Designing a minibinder against a four-helix bundle protein

The target, a four-helix bundle protein from an Acidobacteriota bacterium: MARASFWLSHGSMGIKRLDDLVAFKEAVAFKVEVYALVRRSAGADRDFRYRDQLFDAASSVEANIAEGWRRFAAPDMIRFLRYATGSLEEARVRLLDGVDRGYFTREACDGALVHAARCGAATTNLIKSLERFRK

The starting binder, 64 residues long: DRRLRRAIRRFLRETDDDSVLVRAIRRAIERNSPTSKLREIVAAYVNAVLPTSPSARALAEAVR

Predicted structure:
Amino acid sequence: MARASFWLSHGSMGIKRLDDLVAFKEAVAFKVEVYALVRRSAGADRDFRYRDQLFDAASSVEANIAEGWRRFAAPDMIRFLRYATGSLEEARVRLLDGVDRGYFTREACDGALVHAARCGAATTNLIKSLERFRK
Amino acid sequence: DRRLRRAIRRFLRETDDDSVLVRAIRRAIERNSPTSKLREIVAAYVNAVLPTSPSARALAEAVR
């Protein structure tokens, strides 16, 4: 009873609301582009440490945004959104390291980098809004 | 001005979003905040969350 009541109270804010969140949509698009890039590069796909570190960073962006969006208190939400910006920067740096390693051309990364920029901007703007209106 | 406040009240009746930004909108309308402050908060919300319900779309239109 209590579990059903809790679900009904918060269920409609779950996956539907998260899918409408601009920062989350861009994080997912970024992750998908990174997976596709690595899959198309035999060098990247066979460099297991590089691949796993890049995938972990990319998937952590969306995971931290999702965790932050679940939070009730603005400071908690901001903390997870800041974790997401850190993961995003790590993933971007590792992606460009893949260019240095010869796994990708810089041009092949453009689609992923556009989503990273959009995700970063959306996340930063959300943090600023939460700081401004948390009162 | 009247359109924005009407759109806010409709959205708040229909939404079950209890996020920090929606709570900020609710506080601002309850405090009878100036229209400029209401526009600022609503704009922040509609930038962050795509409007997929009729009341959310009306809210986005009213703040434009």

The binder's second and third helices and nearby loops meet three stretches of the target: Arg17 to Lys25, Trp69 to Ala74, and Ser129 to Lys135. All structures and binding outcomes here are computed predictions, not measurements. Every mutation is in the binder, and each mutant is made from and compared with the best design so far.

1. Do tyrosine in place of Asp17, histidine in place of Arg23 and tyrosine in place of Arg27 make the predicted association less stable? Result: Yes, much less stable. Arg23 hydrogen-bonds to the backbone of target Phe72, Arg27 to that of target Phe133 and Lys135, and Asp17 only grazes the target. The mutant cannot be placed reliably, and no single mutation can be blamed.

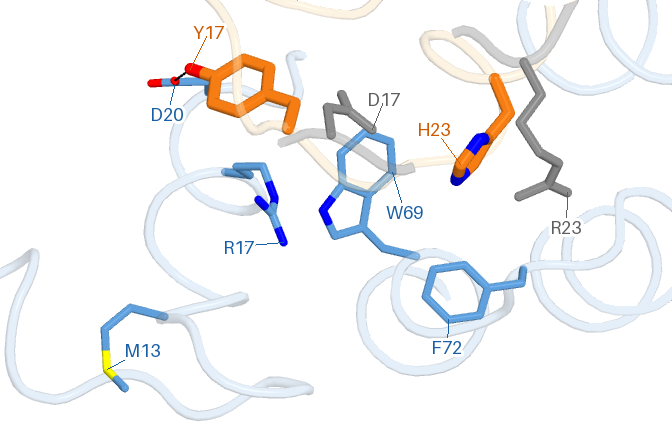
Tyrosine in place of Asp17 and histidine in place of Arg23 near target Arg17, Trp69 and Phe72, with old side chains gray, new ones orange and target residues blue. Here and below, any dashes link polar atoms that lie close in one sampled model; the text counts only contacts that most of the models share.

2. How does predicted affinity change with methionine in place of Arg27 and lysine in place of Ala48? Result: It falls steeply, and the binding mode becomes uncertain. Methionine cannot make arginine's side-chain hydrogen bonds. Lysine adds length and charge where the binder's third helix bonds, backbone to backbone, with target Val22. Either could be responsible.

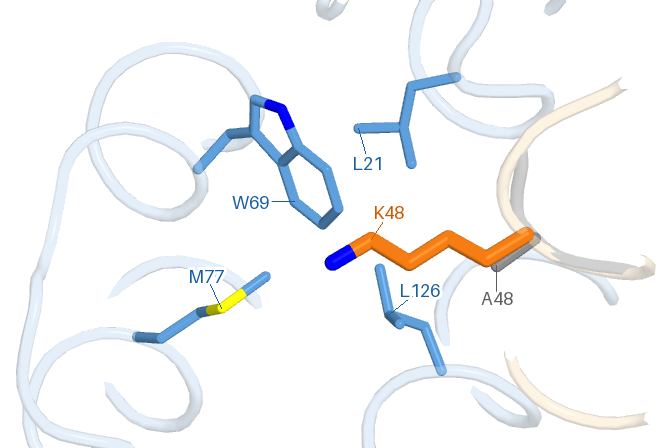
Lysine in place of Ala48, laid onto the earlier design's pose, near target Leu21, Trp69 and Leu126.

3. Is predicted binding gained or reduced with threonine in place of Ser53? Result: Neither; it is about the same. This loop position has no lasting target contact with either side chain. The salt bridge from binder Asp16 to target Arg17 disappears at little apparent cost. The starting design stays.

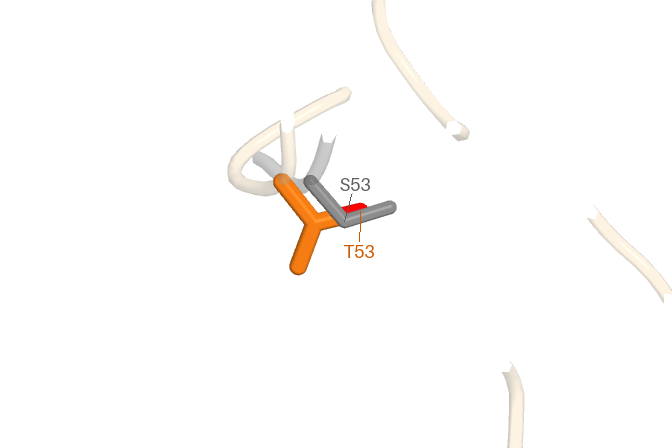
Threonine in place of Ser53, with no target residue close enough to be drawn.

4. In predicted binding, is isoleucine in place of Asn47 an improvement or a regression? Result: A large regression, with no dependable placement on the target. Asn47 only brushes target Val22, so its contacts do not explain this. A branched, hydrophobic side chain may disturb the end of the third helix, beside Ala48's backbone bond.

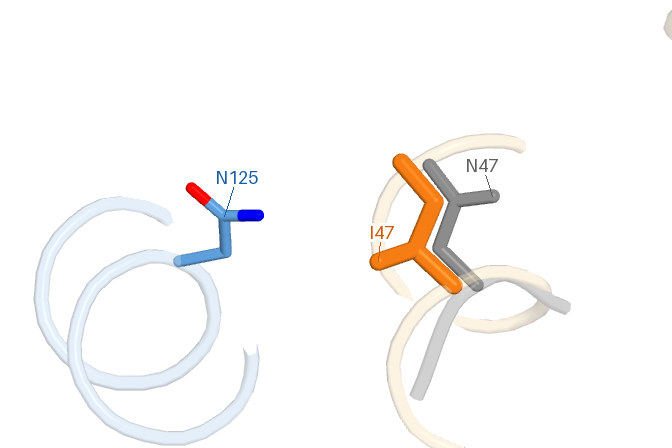
Isoleucine in place of Asn47, near target Asn125.

5. Does lysine in place of Arg23 make the modelled association less stable? Result: No, stability is about the same, and the mutation is not kept. Lysine gives up arginine's hydrogen bond and most of its packing with target Phe72, but remains long and positive. New contacts from binder Val20 to target Ala73 and binder Leu21 to target Leu126 may compensate.

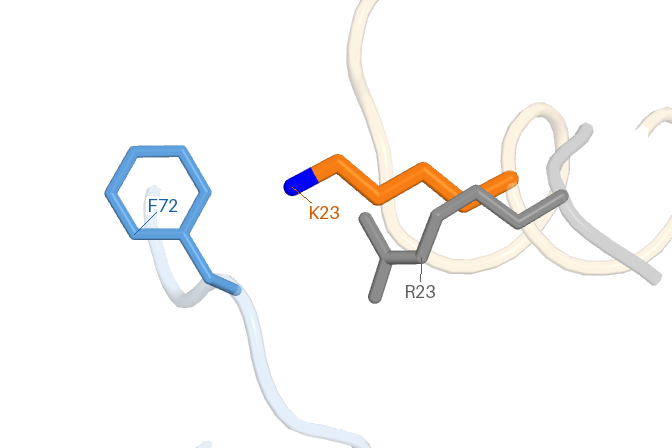
Lysine in place of Arg23, beside target Phe72.

6. What happens to predicted affinity with glutamate in place of Asp16, arginine in place of Leu21 and lysine in place of Arg27? Result: It drops sharply, leaving no trustworthy pose. The mutations at 16 and 27 preserve charge, whereas arginine brings a new charge to where Leu21 rests against target Ser129 and Leu130. Burying that charge is a plausible cause, though it is not tested alone.

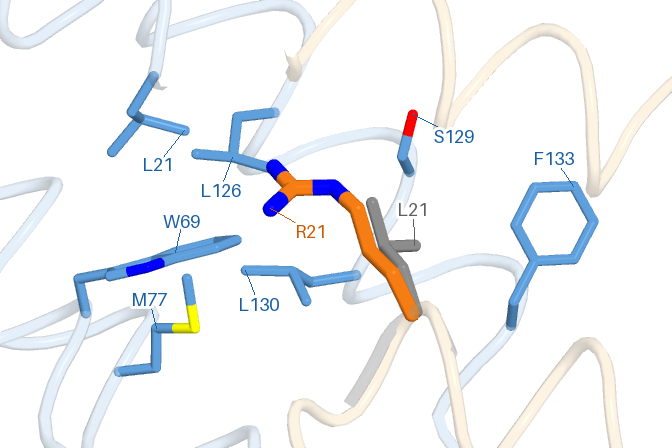
Arginine in place of Leu21, laid onto the earlier design's pose, among target Trp69, Leu126, Ser129 and Leu130.

7. Is computed binding gained or reduced with alanine in place of Glu40? Result: Gained, and this mutant becomes the best design so far. Glu40, on the third helix, forms a salt bridge with target Arg132 and lies against target Phe133. Alanine keeps only the Phe133 contact. A small nonpolar group may suit that ring better, and alanine also favors helices, while an exposed salt bridge is often worth little.

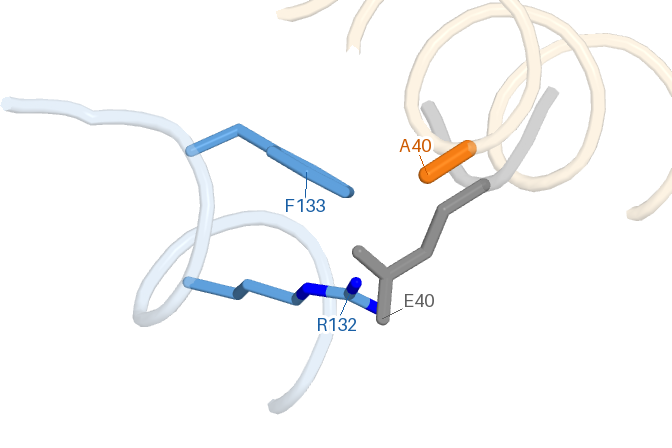
Alanine in place of Glu40, beside target Arg132 and Phe133.

8. Is phenylalanine in place of Leu21 a predicted improvement or regression in binding? Result: A severe regression. Leu21, on the second helix, sits against target Leu130, and the mutant finds no convincing position on the target. The ring is hydrophobic like leucine but larger and more rigid, and this particular design may not accommodate it.

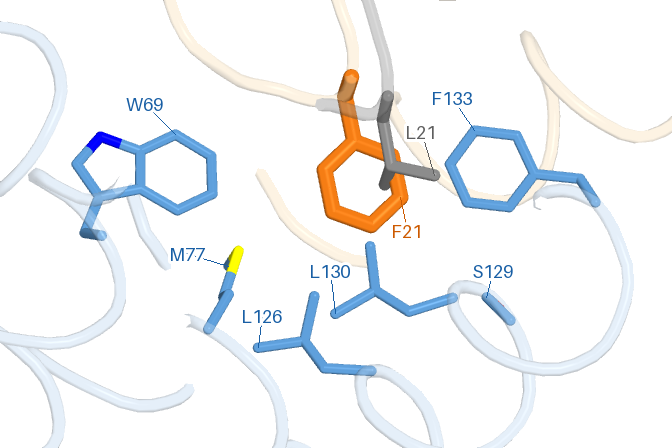
Phenylalanine in place of Leu21, among target Trp69, Met77, Leu126 and Leu130.

9. Does isoleucine in place of Arg23 make the computed association less stable? Result: Yes, far less stable. Both the hydrogen bond and the packing with target Phe72 vanish. Lysine loses that bond without harm in mutant 5, so the missing length or positive charge may matter more than the bond itself.

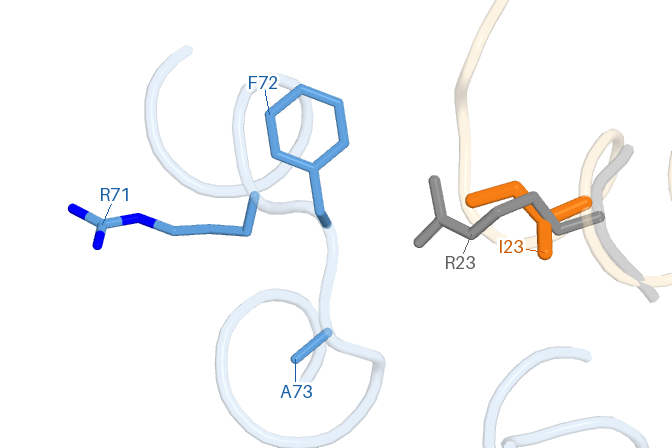
Isoleucine in place of Arg23, near target Arg71, Phe72 and Ala73.

10. How does predicted affinity respond to methionine in place of Leu21 and glutamate in place of Arg23? Result: It falls. Methionine trades target Leu130 for Trp69 and Leu126, and binder Val20 shifts from target Leu130 toward Ala73. Glutamate reverses the charge at 23 and loses hold of target Phe72. That fits a preference for a positive residue there, but the two effects cannot be separated.

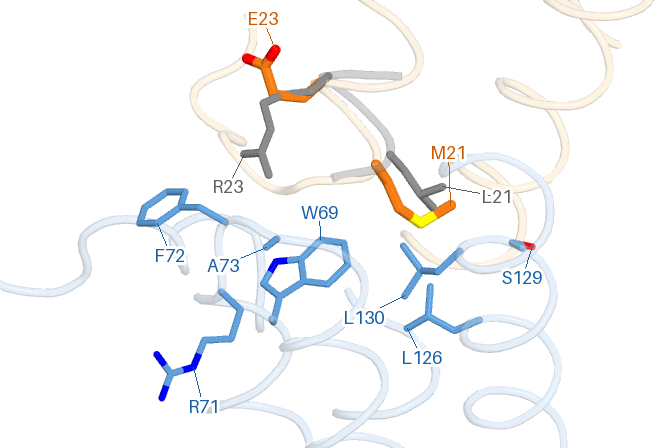
Methionine in place of Leu21 and glutamate in place of Arg23, near target Trp69, Phe72 and Leu126.

11. Is modelled binding gained or reduced with proline in place of Val20 and phenylalanine in place of Ala40? Result: Greatly reduced, with no reliable pose. Val20 nestles against target Ala74, Met77 and Leu130, and proline could distort the second helix there. Phenylalanine at 40 could crowd target Phe133. Either or both may be at fault.

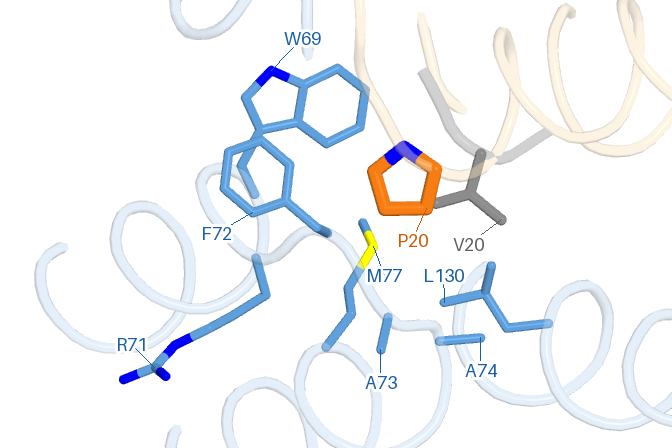
Proline in place of Val20, near target Ala74, Met77 and Leu130.

12. In predicted binding, is the mutant with leucine in place of Ala24, glutamate in place of Leu50 and threonine in place of Ser53 an improvement or a regression? Result: An improvement, and all three carry forward. Where Ala24 hardly reaches target Phe133, leucine lies against both Phe133 and Arg134. Glu50 keeps the loop's backbone bond to target Asp20 and exchanges leucine's packing on target Val22 and Lys25 for a salt bridge with Lys25. Thr53 just skims target Arg17. Binder Leu21 also gains target Trp69 and Leu126, while binder Ala44 loosens from target Phe133. Since Thr53 alone makes little difference in mutant 3, the other two are likelier contributors, though neither is isolated.

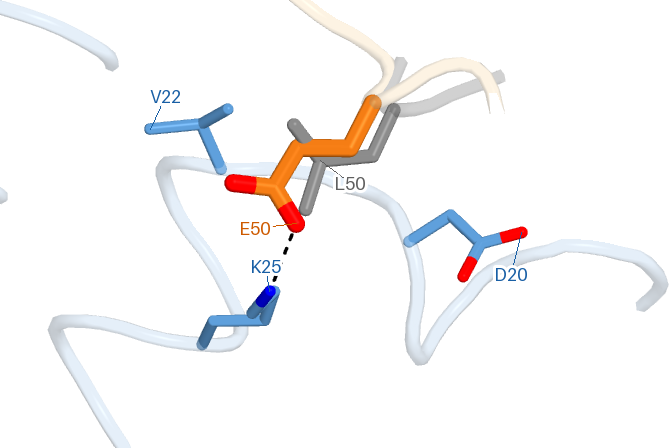
Glutamate in place of Leu50, beside target Asp20, Val22 and Lys25.

13. Does threonine in place of Ala48 make the predicted association less stable? Result: Yes, by a wide margin. The backbone bond to target Val22 survives and threonine adds a contact with target Leu126, so lost contacts are not the explanation. A branched, polar side chain may fit poorly in this close approach or strain the helix.

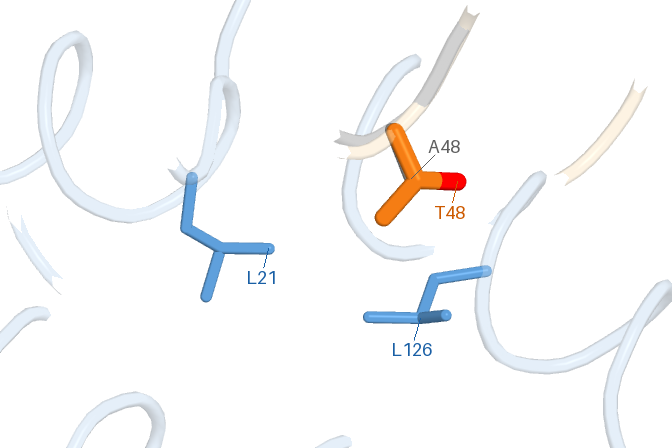
Threonine in place of Ala48, near target Leu21 and Leu126.

14. How does predicted affinity change with phenylalanine in place of Arg27? Result: It falls. In the best design so far, Arg27 hydrogen-bonds to the backbone of target Arg134. Phenylalanine cannot donate that bond and makes no lasting contact instead, suggesting that this end of the target prefers a long, polar partner.

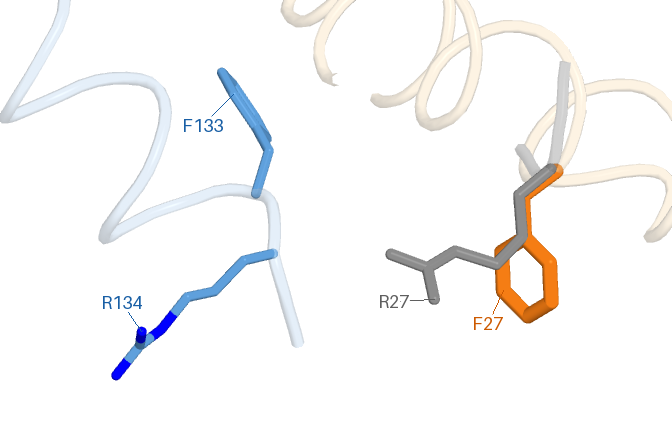
Phenylalanine in place of Arg27, near target Phe133 and Arg134.

15. Is predicted binding gained or reduced with glutamine in place of Asp17, alanine in place of Leu24 and phenylalanine in place of Ala48? Result: Heavily reduced, and the pose is uncertain. The mutations remove a negative charge beside target Arg17, shorten the side chain covering target Phe133 and Arg134, and enlarge position 48. Mutant 13 makes the last a suspect, but all three could contribute.

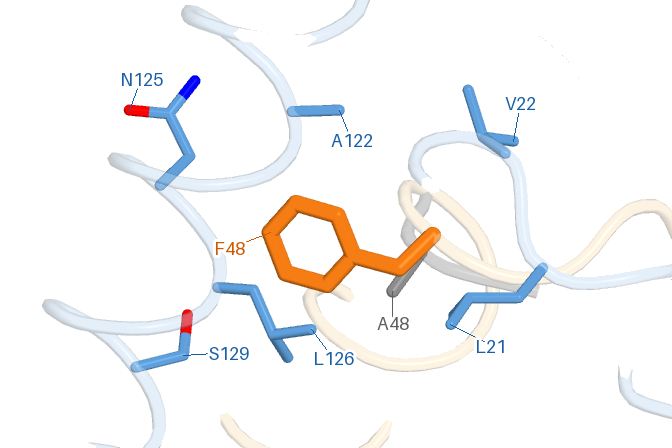
Phenylalanine in place of Ala48, near target Leu21, Val22 and Leu126.

16. Is the mutant with phenylalanine in place of both Leu21 and Ile29 an improvement or a regression in computed binding? Result: An improvement, and both mutations are kept. Phe21 retains leucine's contacts with target Trp69 and Leu126 and meets Ser129 instead of Leu130. Binder Val20 also leaves target Leu130, and binder Asp16 leaves target Lys16. Position 29 has no regular target contact before or after. The same Phe21 fares badly in mutant 8, so context matters: Phe29, or the mutations from mutant 12, may let the ring settle.

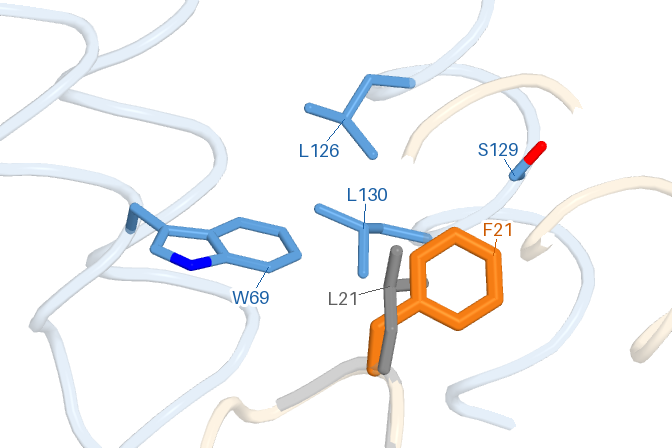
Phenylalanine in place of Leu21, among target Trp69, Leu126, Ser129 and Leu130.

17. Do tyrosine in place of Asp18, aspartate in place of Val20 and tryptophan in place of Ala48 make the modelled association less stable? Result: Yes, far less stable, with no credible pose. Asp18 scarcely meets target Lys16, but Val20 lies against target Phe72, Ala73, Ala74 and Met77, a nonpolar patch unsuited to a charge. Tryptophan probably crowds position 48 too. Their separate effects are unknown.

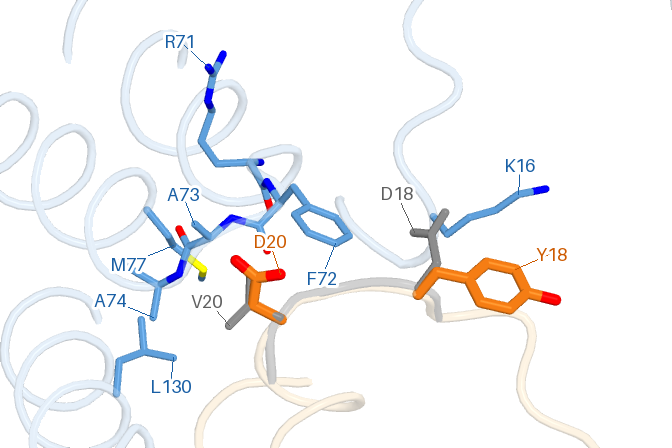
Aspartate in place of Val20 and tyrosine in place of Asp18, laid onto the earlier design's pose, near target Lys16, Phe72, Ala74 and Met77.

18. What happens to predicted affinity with histidine in place of Ala44? Result: It falls. Alanine only grazes target Ser129 and Phe133, whereas histidine presses against both and hydrogen-bonds to Ser129. Meanwhile binder Val20 loses target Met77, so the larger side chain may gain local contacts by nudging the binder out of position.

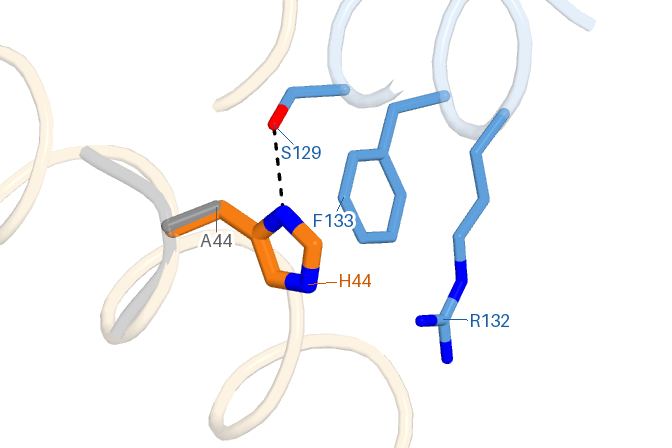
Histidine in place of Ala44, beside target Ser129, Arg132 and Phe133.

The best design overall is mutant 16, which carries Phe21, Leu24, Phe29, Ala40, Glu50 and Thr53. It has a confidently modelled interface and is predicted to bind far better than the starting design.

Its sequence: DRRLRRAIRRFLRETDDDSVFVRLIRRAFERNSPTSKLRAIVAAYVNAVEPTTPSARALAEAVR

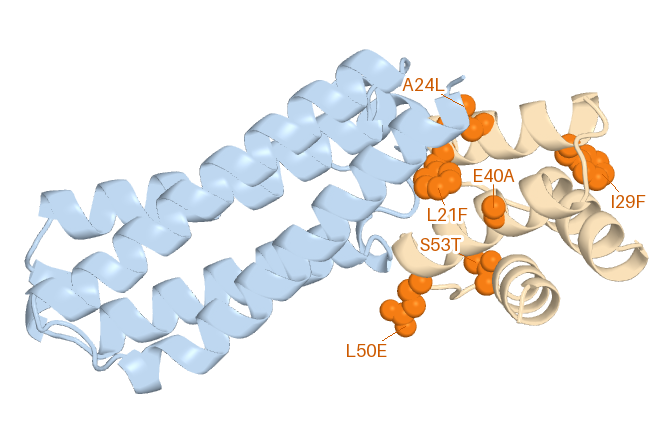
The whole final complex, with the target pale blue, the binder pale orange and side chains that differ from the start as orange spheres.

The predictions favor a hydrophobic center. Binder Val20 covers target Phe72 to Ala74 and Met77, and binder Phe21 meets target Trp69 and Leu126, although the ring helps only alongside other mutations. Binder Leu24, Ala40 and Ile41 surround target Phe133, with alanine preferred to glutamate at 40.

Around that center, they favor long, positive side chains: arginine or lysine at binder position 23, near target Phe72, and arginine at 27, reaching the backbone of target Phe133 and Arg134. Binder Ala48 and Glu50 make backbone bonds to target Val22 and Asp20, binder Thr52 also bonds to target Asp20, and acidic binder residues 16 and 50 pair with target Arg17 and Lys25.

The predictions argue against enlarging binder Ala44 or Ala48, even for extra contacts, and against isoleucine at 23 or 47 and phenylalanine at 27. Charges at 20 or 21 and proline at 20 also look unfavorable, though they appear only in combination with other mutations.